# A nanobody against a DUF6385 domain

The starting design was a 122-residue nanobody seated against the strands and adjoining loops of a DUF6385 domain-containing protein from Bacillales. All structures and outcomes described here were computed from a model, and none was checked by experiment.

Target, possibly one domain of the full protein: MSTTDEFVALPPQDTSNKSVYSYAVVNRGSEPVIAQVEVGPNGRDYATDAEEIVPDGGTAIVVPIKFQRYTRLLVKSLNEGKPTGVTVYFQSQRVR

Starting nanobody: QVQLVETGGGLVQPGGSLRLSCTASGYNISDYLMNWVRQAPGKGLEWLSGINGYRGRTYYVDSVKGRFTISRDNAKNTLYLQMNSLQPDDTAVYFCARLTRDSGSYRSKWYWGQGTQVTVSS

Predicted complex (target, then binder):
């Protein structure tokens, strides 16, 4: 996806049955990106949890700090008017 | 209320050094990603460096890597930028900044103080 000057939220993940999970944000371009994880109980109301910067050409692992049922990632361009391409992965593991 | 006050700017010769300070009030800087940005005359804002609130991880744009060092003193609620090997291209107003977003909104806004002028000139 390409970033914009405002945060764009990816579809939320239902994390209620997951014990280990994180996002990988791969910056495919030359402009820096800020990534925020939000967590919330109901898919509508969220609080900001973890934040990371993904420098040009970099990869950041964004690990939620707080547990809630729903988790989503948001991304935006750090420099106004300077979008970059990002690829976002969500990885999870169930408790056994 | 959130306030950010930048200090430490000034006139310096090429190759010189400055240390900028940013004192925050109304929140704890250790809870947020804190940033230094700059705006050169007639240019947009340029992000330079950040420090992660949770783990204290630091980030730099390539053009300042090795020359600038971001740090913080959480007890003083103060963010720092040590700037070495300054060049005329580093001339700008420097701001410490937190990106804010209202709950339930995708709209965001940089929250920063008045800035501090850094001028690199012989």
């Amino acid at each position: 996806m390409s970033t914009t000057d405002e945060f764009v939220a990816l579809p939320p993940q239902d994390t209620s049955n997951k014990s280990v999970y994180s996002y990988a944000v791969v910056n495919r371009g030359s402009e820096p990106v800020i990534a925020q994880v939000e967590v919330g109980p109901n898919g509508r109301d969220y609080a900001t949890d973890a934040e990371e910067i993904v420098p040009d050409g970099g990869t950041a692992i964004v690990v939620p700090i707080k547990f809630q049922r729903y988790t989503r990632l948001l991304v935006k361009s750090l420099n106004e008017g300077k979008p970059t391409g990002v690829t976002v992965y969500f990885q999870s593991q169930r408790v056994r | 209320q959130v306030q950010l006050v930048e200090t430490g700017g000034g006139l310096v010769q090429p190759g010189g050094s400055l240390r900028l300070s940013c004192t925050a009030s109304g929140y704890n800087i250790s809870d947020y990603l804190m940033n230094w940005v700059r705006q050169a005359p007639g240019k947009g804002l340029e992000w330079l460096s950040g420090i992660n609130g949770y783990r204290g991880r630091t980030y730099y744009v390539d053009s300042v890597k090795g020359r600038f060092t971001i740090s913080r003193d959480n007890a003083k609620n103060t963010l720092y930028l040590q700037m070495n090997s300054l060049q005329p291209d580093d001339t700008a107003v420097y701001f410490c900044a937190r990106l804010t977003r209202d709950s339930g909104s995708y709209r965001s806004k940089w929250y920063w103080g008045q800035g501090t002028q850094v001028t690199v000139s012989s």

The nanobody's CDR3 lay across target F7, with L99, R101, Y106 and S108 gathered around that ring. Its CDR1 and CDR2 met the target strand running from E51 to I53, while framework W47 rested on target P32, I53 and L78.

## CDR2 and the patch around target F7

The first variant combined Y59→N and L99→V. In CDR2, Y59 had hydrogen-bonded to target E52 and leaned on I53 and P55; in CDR3, L99 had touched target F7, I34 and K76. The variant came out behind the starting design in the prediction. It had no reliable placement on the target. Both side chains had shrunk, so lost packing was plausible, but neither mutation could be singled out.

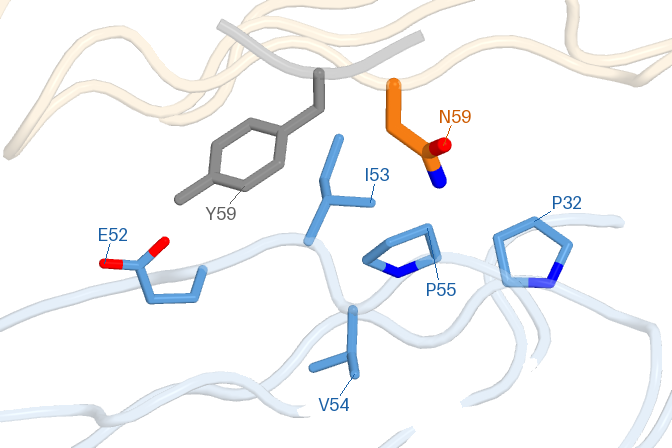
Binder Y59→N beside target E52, I53 and P55, with the old side chain gray, the new one orange and target residues blue. These views use one predicted model apiece and draw its polar contacts as dashes; a bond that most other predictions lack is treated as absent in the text.

Next came L99→Q with S108→E. Binder L99 had sat among target F7, I34 and K76, and binder S108 had hydrogen-bonded to target E6 through both backbone and side chain. The pair was predicted to be deleterious, and no dependable pose emerged. Glutamine may have been too polar for the leucine's surroundings, or glutamate may have been repelled by target E6.

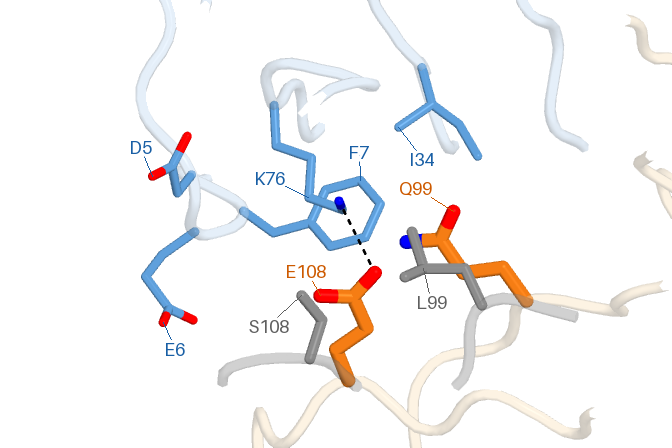
Binder S108→E and L99→Q near target E6, F7, I34 and K76.

Another variant paired Y59→N with Y106→L. Binder Y59 had engaged target E52, I53 and P55. Binder Y106 had paired its backbone with that of target F7, touched A9 and L74, and hydrogen-bonded to R72. This variant came out ahead in the prediction and became the running best, carrying both mutations forward. Binder N59 touched only target I53, while L106 kept the backbone bond and now lay against target F7. Leucine may have fitted that spot more comfortably, but the contacts, several of which had vanished, did not clearly explain the gain.

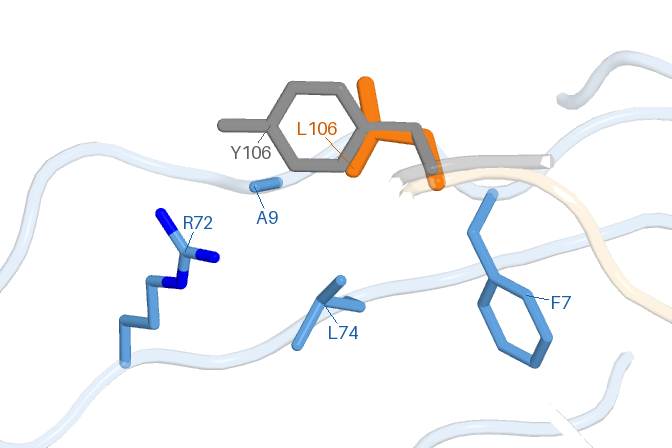
Binder Y106→L with target F7, A9, R72 and L74.

## Around target I53 and Y46

L33→W and S103→L were tried together. In CDR1, L33 had nestled against target I34, E51 and I53; in CDR3, S103 had hydrogen-bonded to the backbone of target Y46. The prediction put this variant far behind the running best, without a trustworthy pose. Tryptophan may have been too bulky for the site, and leucine could not have made the serine's side-chain bond.

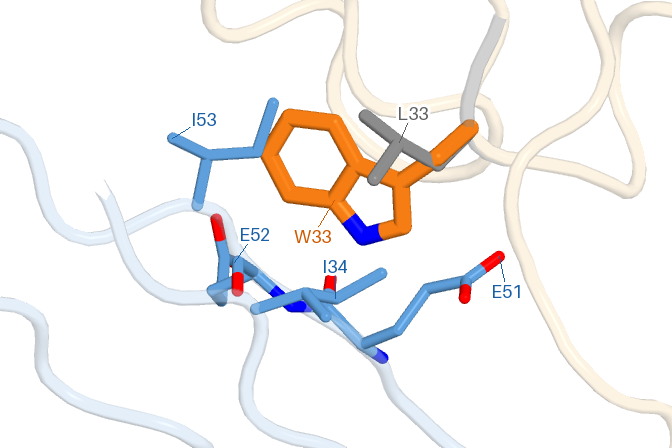
Binder L33→W, laid onto the earlier design's pose, with target I34, E51, E52 and I53.

The following variant carried N59→D and G104→R. Binder N59 had rested on target I53, and binder G104 had only grazed target Y46. Together they were predicted to be strongly deleterious, and the complex was poorly defined. Aspartate would have brought negative charge near target E52, while replacing glycine could have restricted the shape of CDR3. Either might have been responsible.

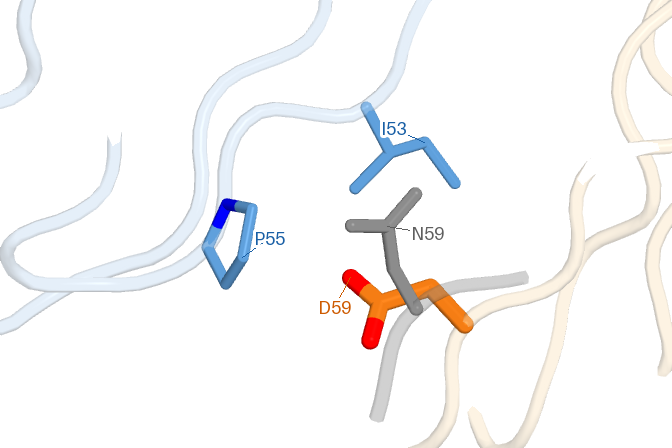
Binder N59→D beside target I53 and P55.

## Target Q36, E38 and the neighbouring strands

N59→H was then combined with R101→H. Binder N59 had touched just target I53, whereas R101 had formed a salt bridge with target E38, hydrogen-bonded to Q36 and T48, and lain against F7 and L74. The variant fell far behind in the prediction and could not be placed with confidence. Histidine, shorter and mostly uncharged, was probably a poor substitute for arginine, though the mutation at binder position 59 may have contributed.

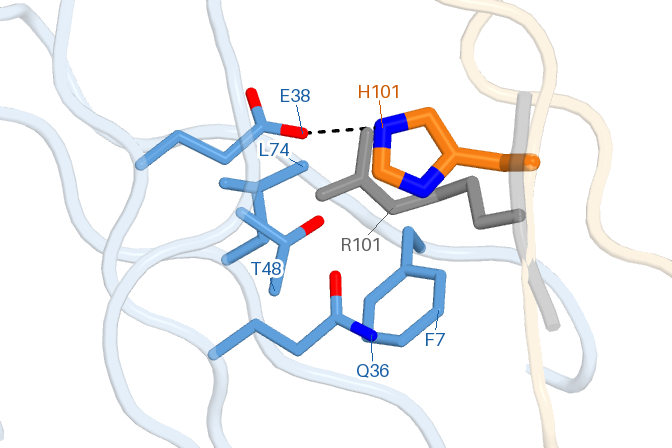
Binder R101→H among target F7, Q36, E38, T48 and L74.

R101→D came with L106→V, changing the arginine that had reached target E38 and the leucine that had lain on target F7. The predicted effect was severely deleterious. No pose was firm enough to read contacts from. Aspartate would have set like charges together where the salt bridge had been, and the valine's share could not be separated.

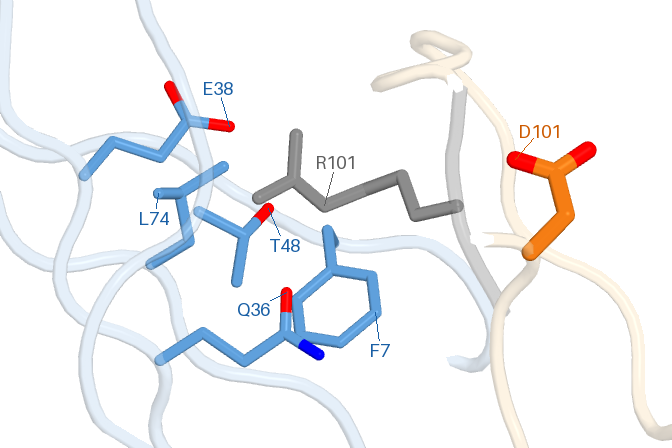
Binder R101→D, laid onto the earlier design's pose, near target F7, Q36, E38 and T48.

In another variant, L33→F accompanied S103→G. Binder L33 had contacted target I34, E51 and I53, and binder S103 the backbone of target Y46. This pair came out far behind in the prediction, its position on the target uncertain. An aromatic ring at binder position 33 may have crowded the strand, but both aromatic variants had also removed the serine's hydroxyl, leaving the cause open.

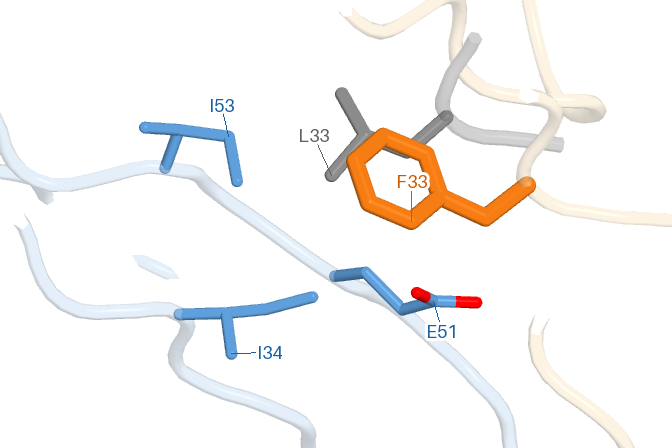
Binder L33→F with target I34, E51 and I53.

R101→L was made alone, replacing the side chain that had spanned target F7, Q36, E38, T48 and L74. It was predicted to be strongly deleterious and gave no convincing pose. Here the loss could be assigned to one position. Leucine offered a hydrophobic surface, so the arginine's charge, hydrogen bonding or reach was probably what mattered.

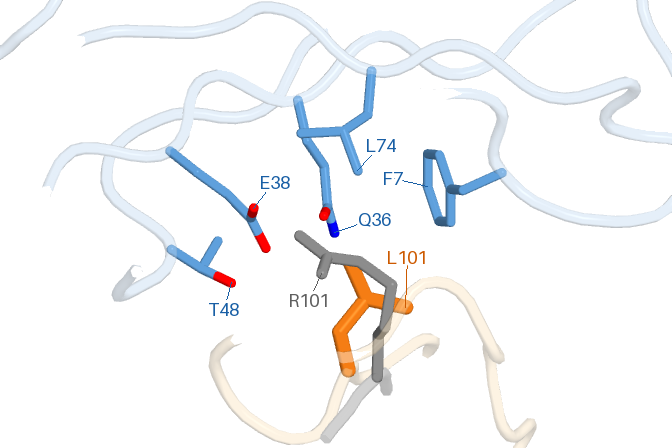
Binder R101→L among target F7, Q36, E38, T48 and L74.

## The target's E52 strand and F7 patch

R55→N and N59→Y both lay in CDR2. R55 had made no consistent contact, and N59 had touched target I53. The pair was predicted to be beneficial and became the running best, which now differed from the start by R55→N and Y106→L. The restored Y59 hydrogen-bonded to target E52 and lay against E52 and I53, while binder N55 just brushed E52. Elsewhere, binder S103 gained contacts with target A47 and T48, binder L33 left target I34, and binder N52 lost its bond to target E52. Tyrosine's ring and hydroxyl plausibly suited this partly hydrophobic, partly acidic strand, but its effect was not isolated.

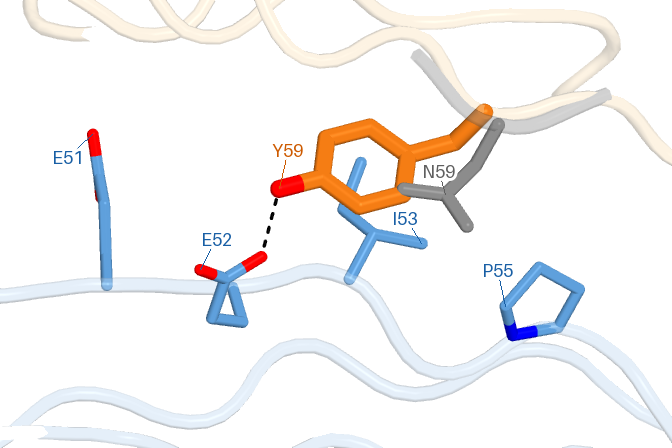
Binder N59→Y along target E51, E52, I53 and P55.

N35→G was paired with L106→P. Binder N35 had made glancing contact with target I53, and binder L106 had shared a backbone hydrogen bond with target F7. The variant landed far behind in the prediction, with no settled pose. Proline lacks an amide hydrogen and constrains the chain, so it may have disrupted that pairing; glycine might also have loosened the nanobody's own structure.

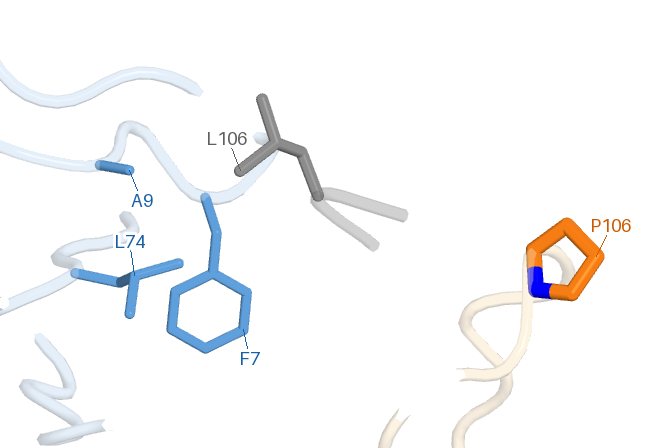
Binder L106→P, laid onto the earlier design's pose, with target F7, A9 and L74.

Then came L99→R with S103→P. Binder L99 had sat against target F7, I34 and K76, while binder S103 had touched target A47 and hydrogen-bonded to T48. The combination was predicted to be highly deleterious, and its placement was unreliable. Arginine would have put a positive charge in a largely hydrophobic site beside target K76, although this variant alone could not separate that from the proline's effect.

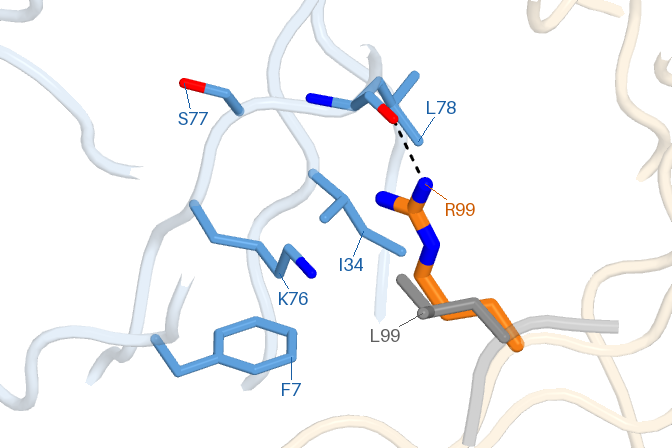
Binder L99→R near target F7, I34, K76 and L78.

The single mutation N52→L replaced a CDR2 asparagine that had hydrogen-bonded to the backbone of target E51. It came out behind in the prediction. The leucine rested on target E52 without that bond, and more distant contacts slipped: binder W47 lost target P32, L99 lost target K76, and R101 lost target L74. The asparagine may have helped set the angle of the whole nanobody.

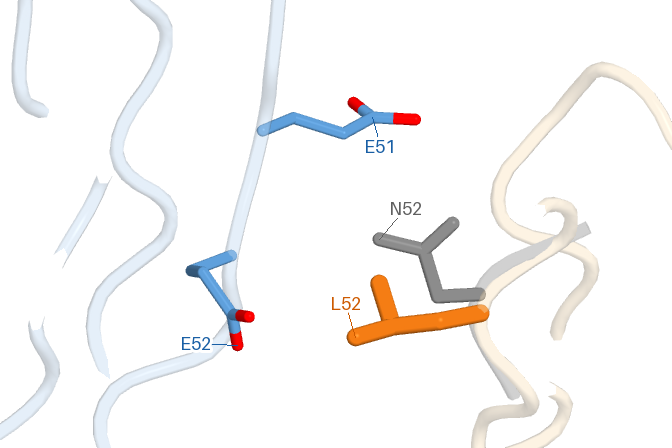
Binder N52→L beside target E51 and E52.

## CDR3 between target E6 and A47

S103→A and S108→K changed two CDR3 serines. S103 had engaged target A47 and T48, and S108 had bonded to target E6 while touching F7 and K76. The prediction placed this variant far behind the running best. Binder A103 kept only the contact with target A47. Binder K108 stayed on target F7 but gave up E6, instead forming a hydrogen bond with Q36 and a salt bridge with E38. Meanwhile binder R101 lost target F7 and Q36. The lysine seemed to compete for the arginine's partners, and new CDR1 and CDR2 contacts with target E52 did not compensate. The alanine's part remained unknown.

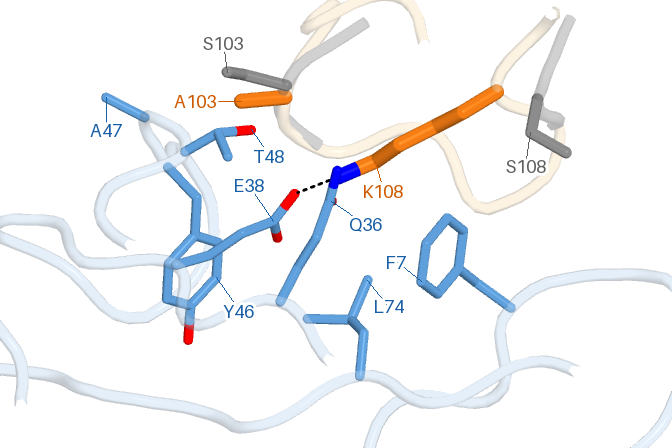
Binder S108→K and S103→A with target F7, Q36, E38, A47 and T48.

R101→I was tried alongside L106→V. The arginine had held target Q36, E38 and T48, and the leucine had lain on target F7. This variant was predicted to be strongly deleterious and yielded no credible pose. Losing the arginine's polar network was a likely cause, as with R101→L, though valine was never tested on its own.

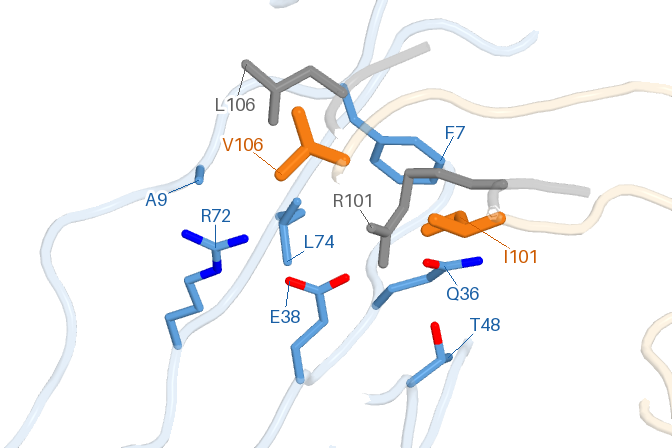
Binder R101→I and L106→V near target F7, Q36, E38, T48 and L74.

S103→P was made by itself, replacing the serine that had touched target A47 and bonded to the backbone and side chain of T48. It came out ahead in the prediction and became the running best. Proline stayed against target A47 without those bonds, and the backbone of binder G104 gained a hydrogen bond to target R72. Binder R101 lost its packing against target E38 but kept the salt bridge. Proline probably favored a loop shape that presented the neighbouring backbone well. The result also pointed to L99→R as the liability in the earlier pair.

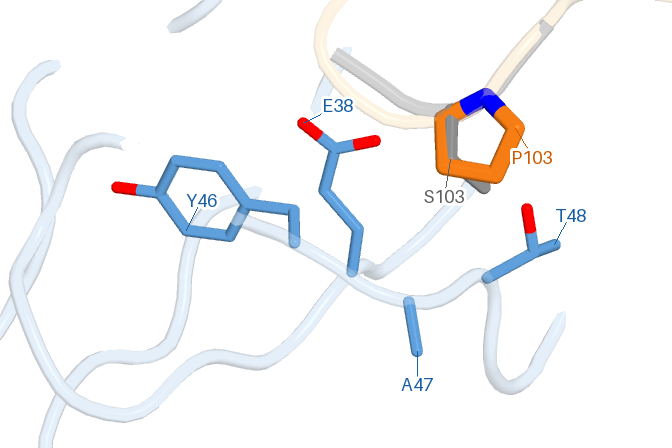
Binder S103→P with target E38, Y46, A47 and T48.

P103→I then exchanged the proline resting on target A47 for a branched side chain. It came out far behind in the prediction. Isoleucine only skimmed target Y46, binder G104 lost its backbone bonds to target E38 and R72, and binder R101 lost target L74. This suggested that proline's value lay in shaping the loop more than in being hydrophobic.

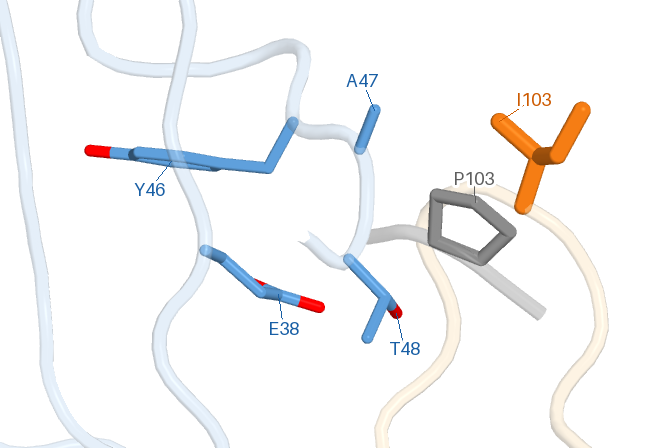
Binder P103→I with target E38, Y46, A47 and T48.

## The whole interface

The best design overall carried R55→N, S103→P and Y106→L, with binder position 59 back at its original tyrosine. It came out far ahead of the start in the prediction, and its interface was modelled with moderate confidence.

Final nanobody: QVQLVETGGGLVQPGGSLRLSCTASGYNISDYLMNWVRQAPGKGLEWLSGINGYNGRTYYVDSVKGRFTISRDNAKNTLYLQMNSLQPDDTAVYFCARLTRDPGSLRSKWYWGQGTQVTVSS

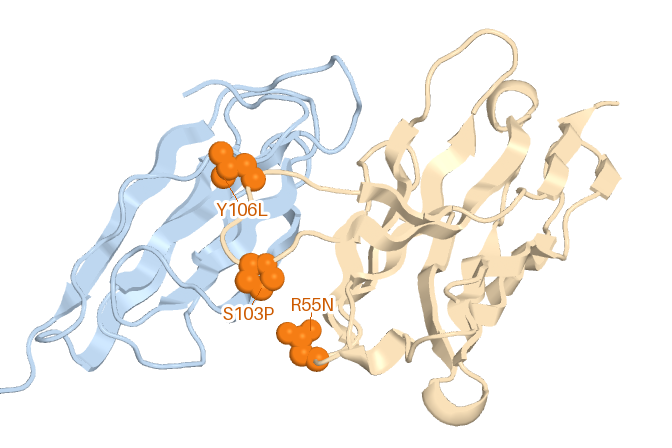
The whole final complex, with the target pale blue, the binder pale orange and the side chains from R55→N, S103→P and Y106→L as orange spheres.

The predictions favored a binder with arginine at 101, reaching across target F7 to Q36 and E38, and proline at 103, followed by a glycine whose backbone could bond to target E38 and R72. They also preferred asparagine to leucine at binder position 52. On the less direct evidence of paired mutations, they favored leucines at binder positions 99 and 106 around target F7, serine at 108 beside target E6, and leucine at 33 and tyrosine at 59 along the target's E51 to I53 strand. Binder W47 and W110 covered target L78 but were never varied.

The clearest things to avoid in the binder, by these predictions, were losing R101, placing isoleucine at 103 and putting arginine at 99. Aromatic rings at 33, charged side chains at 108 and proline at 106 were also suspect, though each was seen only alongside another mutation.